Mutations in a minibinder against Idiomarina molybdenum cofactor guanylyltransferase

The starting design was a 66-residue minibinder: MSPKERIIALLRERDARSPHPPSPEHMALLAVQRDDRELVARFLIIFERDGERELYDRLKAFYDTL

Its target was molybdenum cofactor guanylyltransferase from Idiomarina, possibly a single domain of it: MSGEIPFSGLLLAGGRSRRMGTDKALLPVGETPLLDIMVDKMYRAGCDDVVVSRNESGYTQDIITDKGPLSGLHAGLPECQHSRVLVVPVDMPGLTVEAMRTLASASGSAYFEDCALPCALKRTTDLKDYIEHQLRSDNGRLSVYALLKYTRATALPRVDERTLYNTNTPEQWSTFWRSEETYHEGK

Predicted starting complex, target first:
């Protein structure tokens, strides 16, 4: 079957971005906040809607709080229009539209080998129940990797390391953007 | 007013009413400002699906100039 199945986006922009001393979702790239850059890419990749998970007024906020990315998935997945959902972390400014399309076009749940986010998920009652169980359990498995294993997600071949680079610290942010300037200027 | 100016005005008006950024209207506004044919086409599909007739008609008029 040709694979133009509609999908939603869920941007994980929550919680624990404070290691950079500022809210990294709002860090500018030129005049544009990182949040807007990532949402732009998600629409360009083919998302029909983009839900932003973030514990600020006006966004989809965690229902069961302080449980990492699973909290964002729990609150955000029900707000998506479609059951096929591309899940993107905000702290990955090198993530390409092509990498997003690769995940979204997979036949089931998918992620890049050794990198649990970004991923594509199918929202089902079974997945909803799994997430709630982990969040409410004293010993719940809170990693996205455990969720991907549960769904038997396909590990796709890794993409370029620049694509999957996390910018979790001011040093990583500086390093990423210095390498982007050199890369684009050298081309 | 040009088609581009007309759709920018409408998108700004609708974005100002949105509960949180970035709204679809905000993202469409950025696409229009850049003359981004590909992304504008995405928002034509989205606004048509959502029954946003005025947004669709004005965005289509702009799209046809690209």
């Amino acid at each position: 079957m040709s694979g133009e199945i509609p999908f939603s986006g869920l941007l994980l922009a929550g919680g624990r971005s404070r290691r950079m001393g500022t809210d990294k979702a709002l860090l500018p790239v030129g005049e544009t906040p990182l949040l807007d850059i990532m949402v732009d890419k998600m629409y360009r990749a083919g998302c029909d809607d983009v839900v932003v998970s973030r514990n600020e007024s006006g966004y989809t906020q965690d229902i069961i709080t302080d449980k990492g990315p699973l909290s964002g998935l729990h609150a955000g997945l029900p707000e998506c229009q479609h059951s096929r959902v591309l899940v993107v972390p905000v702290d990955m400014p090198g993530l390409t539209v092509e990498a997003m399309r690769t995940l979204a076009s997979a036949s089931g749940s998918a992620y890049f080998e050794d990198c649990a986010l970004p991923c594509a998920l199918k929202r089902t009652t079974d997945l909803k129940d799994y997430i709630e169980h982990q969040l409410r359990s004293d010993n719940g498995r809170l990693s996205v990797y455990a969720l991907l294993k549960y769904t038997r997600a396909t590990a796709l071949p890794r993409v370029d390391e620049r694509t999957l680079y996390n910018t979790n610290t001011p040093e990583q942010w500086s390093t990423f953007w210095r390498s982007e300037e050199t890369y684009h200027e050298g081309k | 007013m040009s088609p581009k100016e007309r759709i920018i005005a409408l998108l700004r008006e609708r974005d100002a009413r949105s509960p949180h950024p970035p709204s679809p209207e905000h993202m469409a506004l950025l696409a229009v400002q850049r003359d981004d044919r590909e992304l504008v086409a995405r928002f034509l599909i989205i606004f048509e699906r959502d029954g946003e007739r005025e947004l669709y008609d004005r965005l289509k008029a702009f799209y046809d100039t690209l």

The binder's helix 2 lay against target D36, V39, D40 and Y43, while the preceding loop reached target G58 and Y59. Helix 3 set L39, F43 and I46 around target Y43 and paired R42 and R49 with target D48. Binder D36 and E38 formed salt bridges with target R44. All structures were computed, and each outcome describes how binding was predicted to change, with nothing measured. Mutations always refer to the binder, and the parent sequence is the best design up to that point.

Variant 1. P21R with M27Y ranked better than the start and became the parent sequence. R21 stayed against target Y59, exchanging a backbone hydrogen bond there for one with target G58. Y27 kept the methionine's packing against target D36, V39 and Y43, lost target D40, and added a hydrogen bond to target D36. A ring tipped with a hydroxyl plausibly suited this partly nonpolar, partly acidic patch, although neither mutation was tried alone.

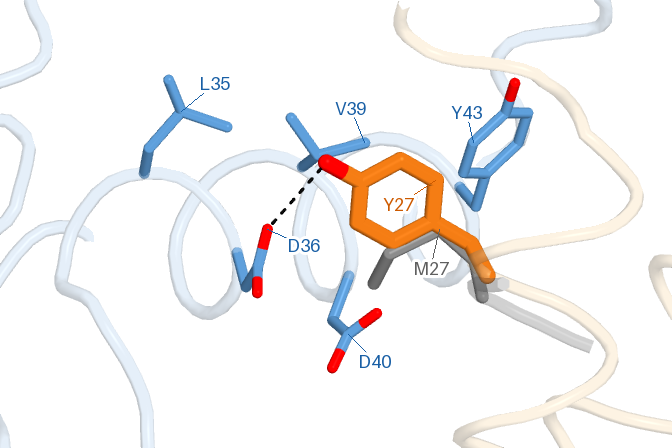
M27Y beside target D36, V39 and Y43, with the old side chain gray, the new one orange and target residues blue. The close-ups each come from a single predicted structure, whose polar contacts are dashed; the text goes by what most predictions agree on, which may be fewer bonds.

Variant 2. D36H with E38A gave a large predicted loss. In the parent sequence, binder D36 formed a salt bridge with target R44, which E38 only grazed. The variant could not be placed reliably on the target, perhaps because both negative charges near that arginine were gone.

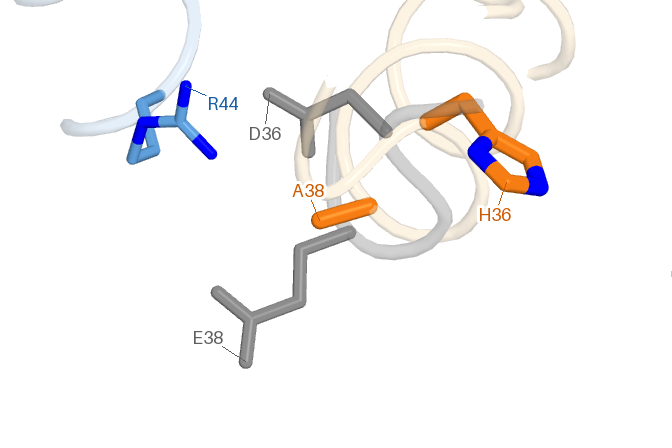
D36H and E38A near target R44, overlaid on the parent's pose.

Variant 3. I46N ranked worse. The isoleucine had rested against target Y43, whereas the asparagine hydrogen-bonded to the backbone of target D48. Binder R42 also lost its bonds to the backbone of target Y43 and C47. The new polar contact apparently did not repay these losses.

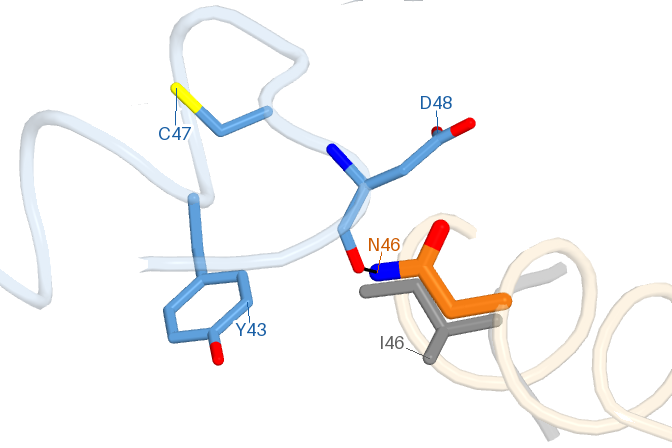
I46N with target Y43, C47 and D48.

Variant 4. D36M ranked far worse. Methionine could not replace the aspartate's salt bridge to target R44, and no dependable binding arrangement emerged. Changing this loop residue alone was therefore enough for a large loss, which, together with variant 2, suggested that its charge mattered.

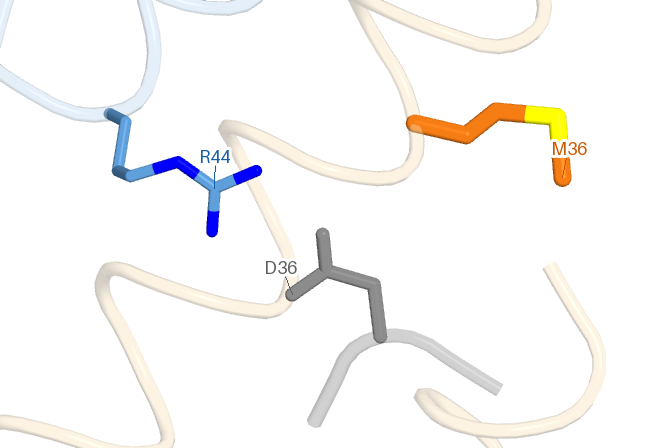
D36M near target R44, superimposed on the parent's pose.

Variant 5. Y27G with R42I produced a large predicted loss, and the binder's placement became uncertain. Glycine removed the ring that had covered target D36, V39 and Y43. Isoleucine could offer neither the arginine's salt bridge to target D48 nor its hydrogen bonds to the backbone of target Y43, G46 and C47. Either mutation might have been responsible.

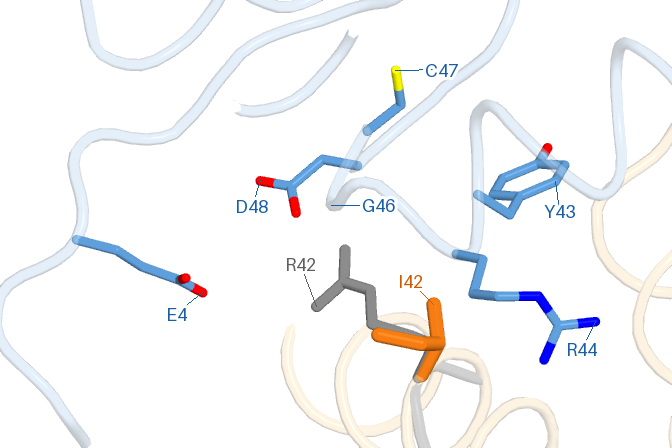
R42I laid onto the parent's pose, with target Y43, G46, C47 and D48.

Variant 6. The pair L39K and R49H ranked far worse. L39 had touched target D40, Y43 and R44, and R49 had paired with target D48. The new contacts could not be modelled with confidence. A positive lysine beside target R44 and a mostly neutral histidine beside target D48 were both plausible costs.

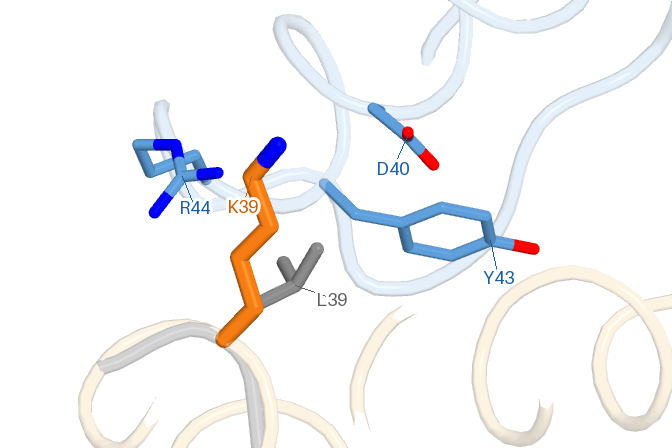
L39K laid onto the parent's pose, with target D40, Y43 and R44.

Variant 7. I46V with R49E was a predicted loss. The shorter valine no longer packed against target Y43 and only brushed target D48. E49 kept no stable contact, where arginine had formed a salt bridge with target D48. Reduced packing and an acid placed near an acid may both have contributed.

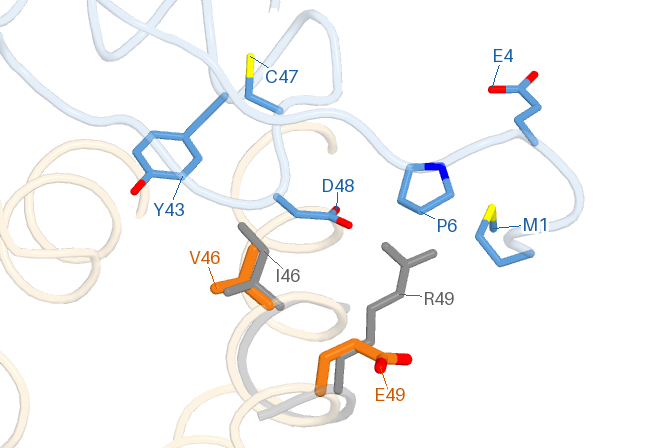
I46V and R49E with target Y43, C47 and D48.

Variant 8. Combining P24F and I46V brought a large predicted loss. F24 lay against target Y43, which the proline had scarcely reached, while V46 again gave up that ring. Binder R34 gained a hydrogen bond to target T32. These contacts did not explain the size of the loss.

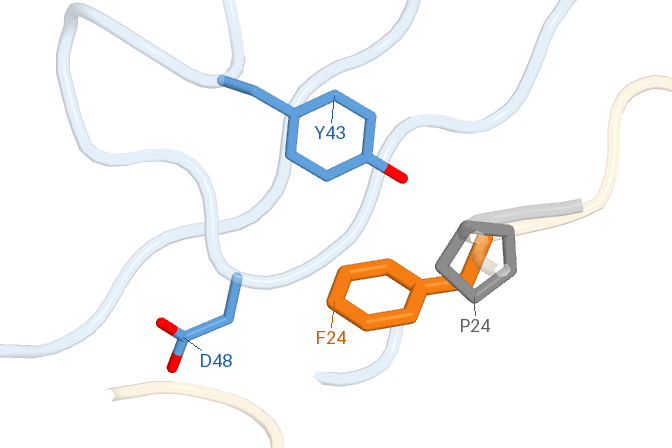
P24F with target Y43 and D48.

Variant 9. L30R gave a predicted gain and was carried into the parent sequence. Arginine preserved the leucine's contact with target D36 and added a salt bridge to target D40. Its long side chain seemed to serve twice on this acidic helix, supplying both packing and an opposite charge.

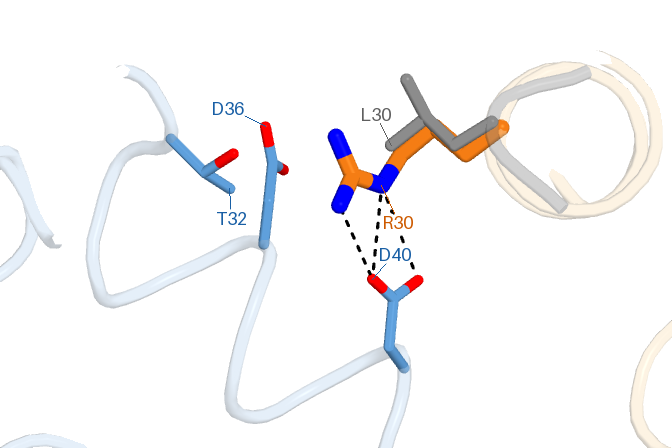
L30R with target T32, D36 and D40.

Variant 10. L39D ranked far worse. The aspartate formed a salt bridge with target R44 but lost the leucine's packing against target Y43. Binder E38 also lost its bridge to target R44, and binder R42 its links to target C47 and D48. A charge at this packed position appeared to disturb more than it added.

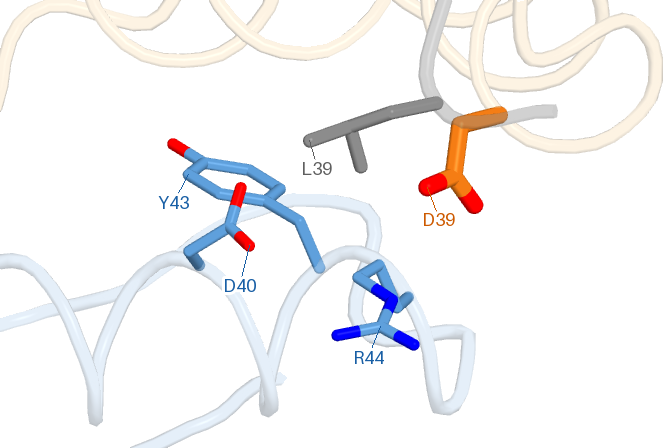
L39D with target D40, Y43 and R44.

Variant 11. H20W with R34K ranked worse. Tryptophan, like histidine, made only glancing contact with target G58. K34 kept the salt bridge to target D40 and avoided the arginine's close approach to the like charge of target R44. The contacts offered no clear reason for the result.

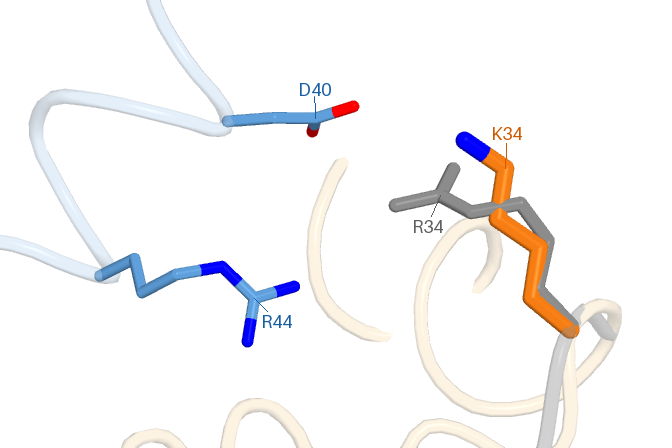
R34K with target D40 and R44.

Variant 12. F43L and R49K together led to a predicted loss. L43 still lay against target Y43. K49 retained contact with target D48 and a hydrogen bond to target Q81, but the salt bridge to the aspartate disappeared. Lysine's shorter reach may have mattered, as may the smaller side chain at binder position 43.

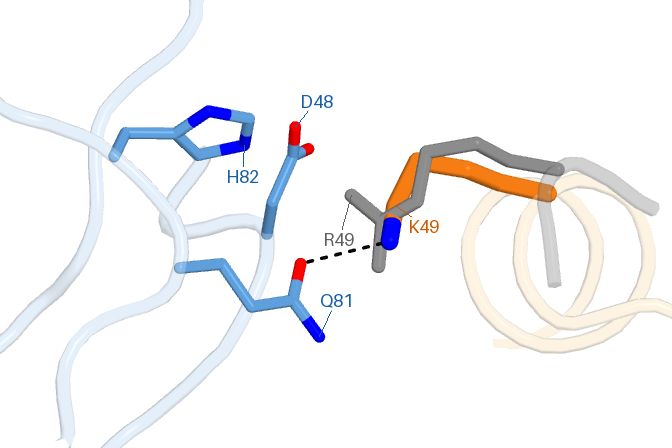
R49K with target D48, Q81 and H82.

Variant 13. L39V with R42H left the ranking essentially unchanged and was not kept. V39 held on to target R44 but not Y43. H42 kept contact with target G46 and a hydrogen bond to the backbone of target C47, losing the arginine's other bonds, including the bridge to target D48. New packing of binder P22 on target V50 and binder R30 on target D40 may have compensated.

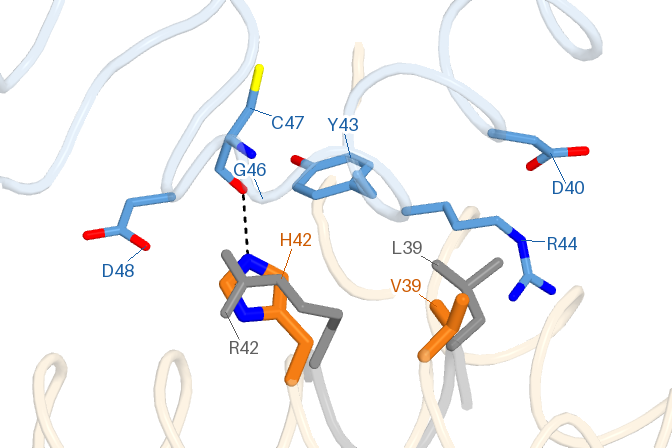
L39V and R42H with target Y43, R44, G46, C47 and D48.

Variant 14. P22F with H26R ranked better, and both entered the parent sequence. F22 extended the proline's contacts with target V52 and Y59 to target V51. R26 formed a salt bridge with target D36, which histidine had hardly touched, and binder R21 gained one with target E56. Broader nonpolar coverage and better charge pairing were both plausible contributors.

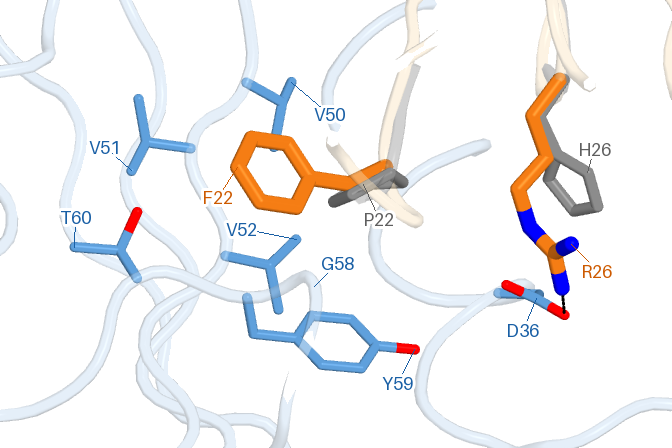
P22F and H26R with target D36, V51, V52 and Y59.

Variant 15. R30F with L39Y resulted in a large predicted loss. F30 touched target D40 but could not form the arginine's salt bridge. Y39 kept the leucine's packing and added hydrogen bonds to target D40. Farther away, binder R21 lost its bonds to target E56 and G58, and F22 left target V51, hinting that the new rings had shifted the binder.

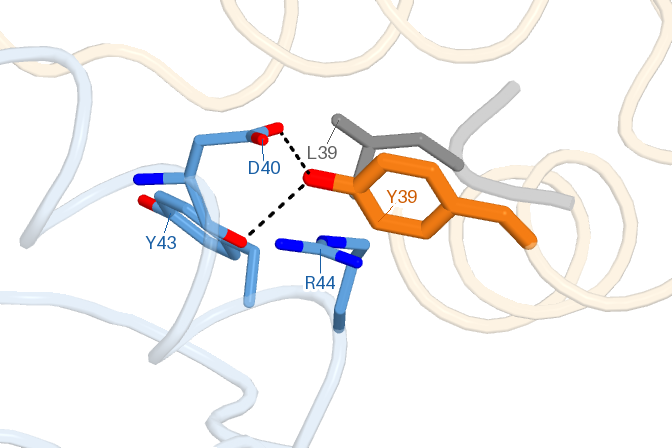
L39Y with target D40, Y43 and R44.

Variant 16. R21K with F22R ranked worse. K21 merely skimmed target G58, losing the backbone hydrogen bond there, the bridge to target E56 and the packing against target Y59. R22 kept target Y59 but left target V51 and V52, nonpolar residues that probably suited phenylalanine better. The two effects could not be separated.

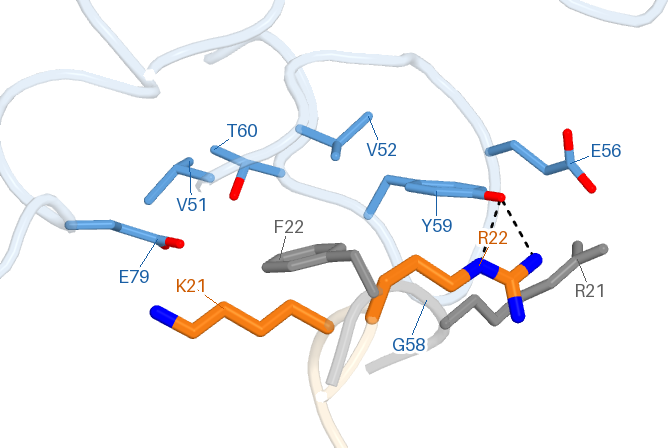
R21K and F22R with target V51, V52, E56, G58 and Y59.

The best design was variant 14, carrying P21R, P22F, H26R, M27Y and L30R. It ranked far better than the start, and its interface was predicted with confidence.

Final sequence: MSPKERIIALLRERDARSPHRFSPERYALRAVQRDDRELVARFLIIFERDGERELYDRLKAFYDTL

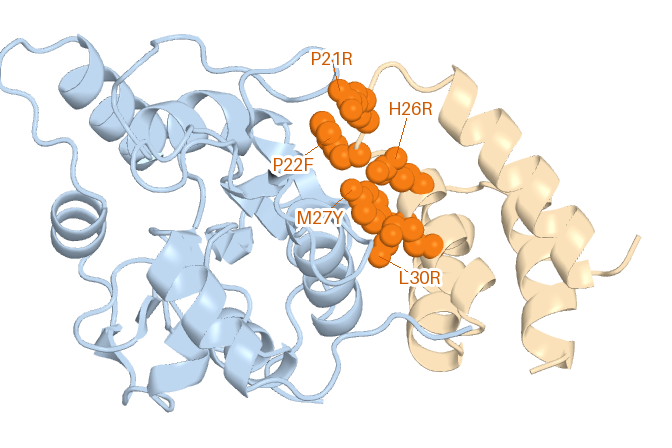
The final complex, with the target pale blue, the binder pale orange and side chains that differ from the start as orange spheres.

For this target, the predictions favored a binder that met target D36 and D40 with positive charges and hydrogen-bond donors: arginines at binder positions 26, 30 and 34 and tyrosine at 27. In the preceding loop they favored R21 near target E56 and an aromatic F22 over target V51, V52 and Y59. Among the gains, only L30R was isolated.

They also favored an acid at binder position 36 facing target R44, nonpolar L39, F43 and I46 around target Y43, and R49 beside target D48. Binder R42 tied into the neighbouring target backbone, though histidine was tolerated there alongside L39V. The clearest changes to avoid were removing the acid at binder position 36, putting one at 39, and placing a small polar residue at 46. Paired mutations further cautioned against shortening binder I46 or swapping interface arginines for lysine. A new salt bridge or hydrogen bond was not enough for a predicted gain when packing and neighbouring bonds were lost with it.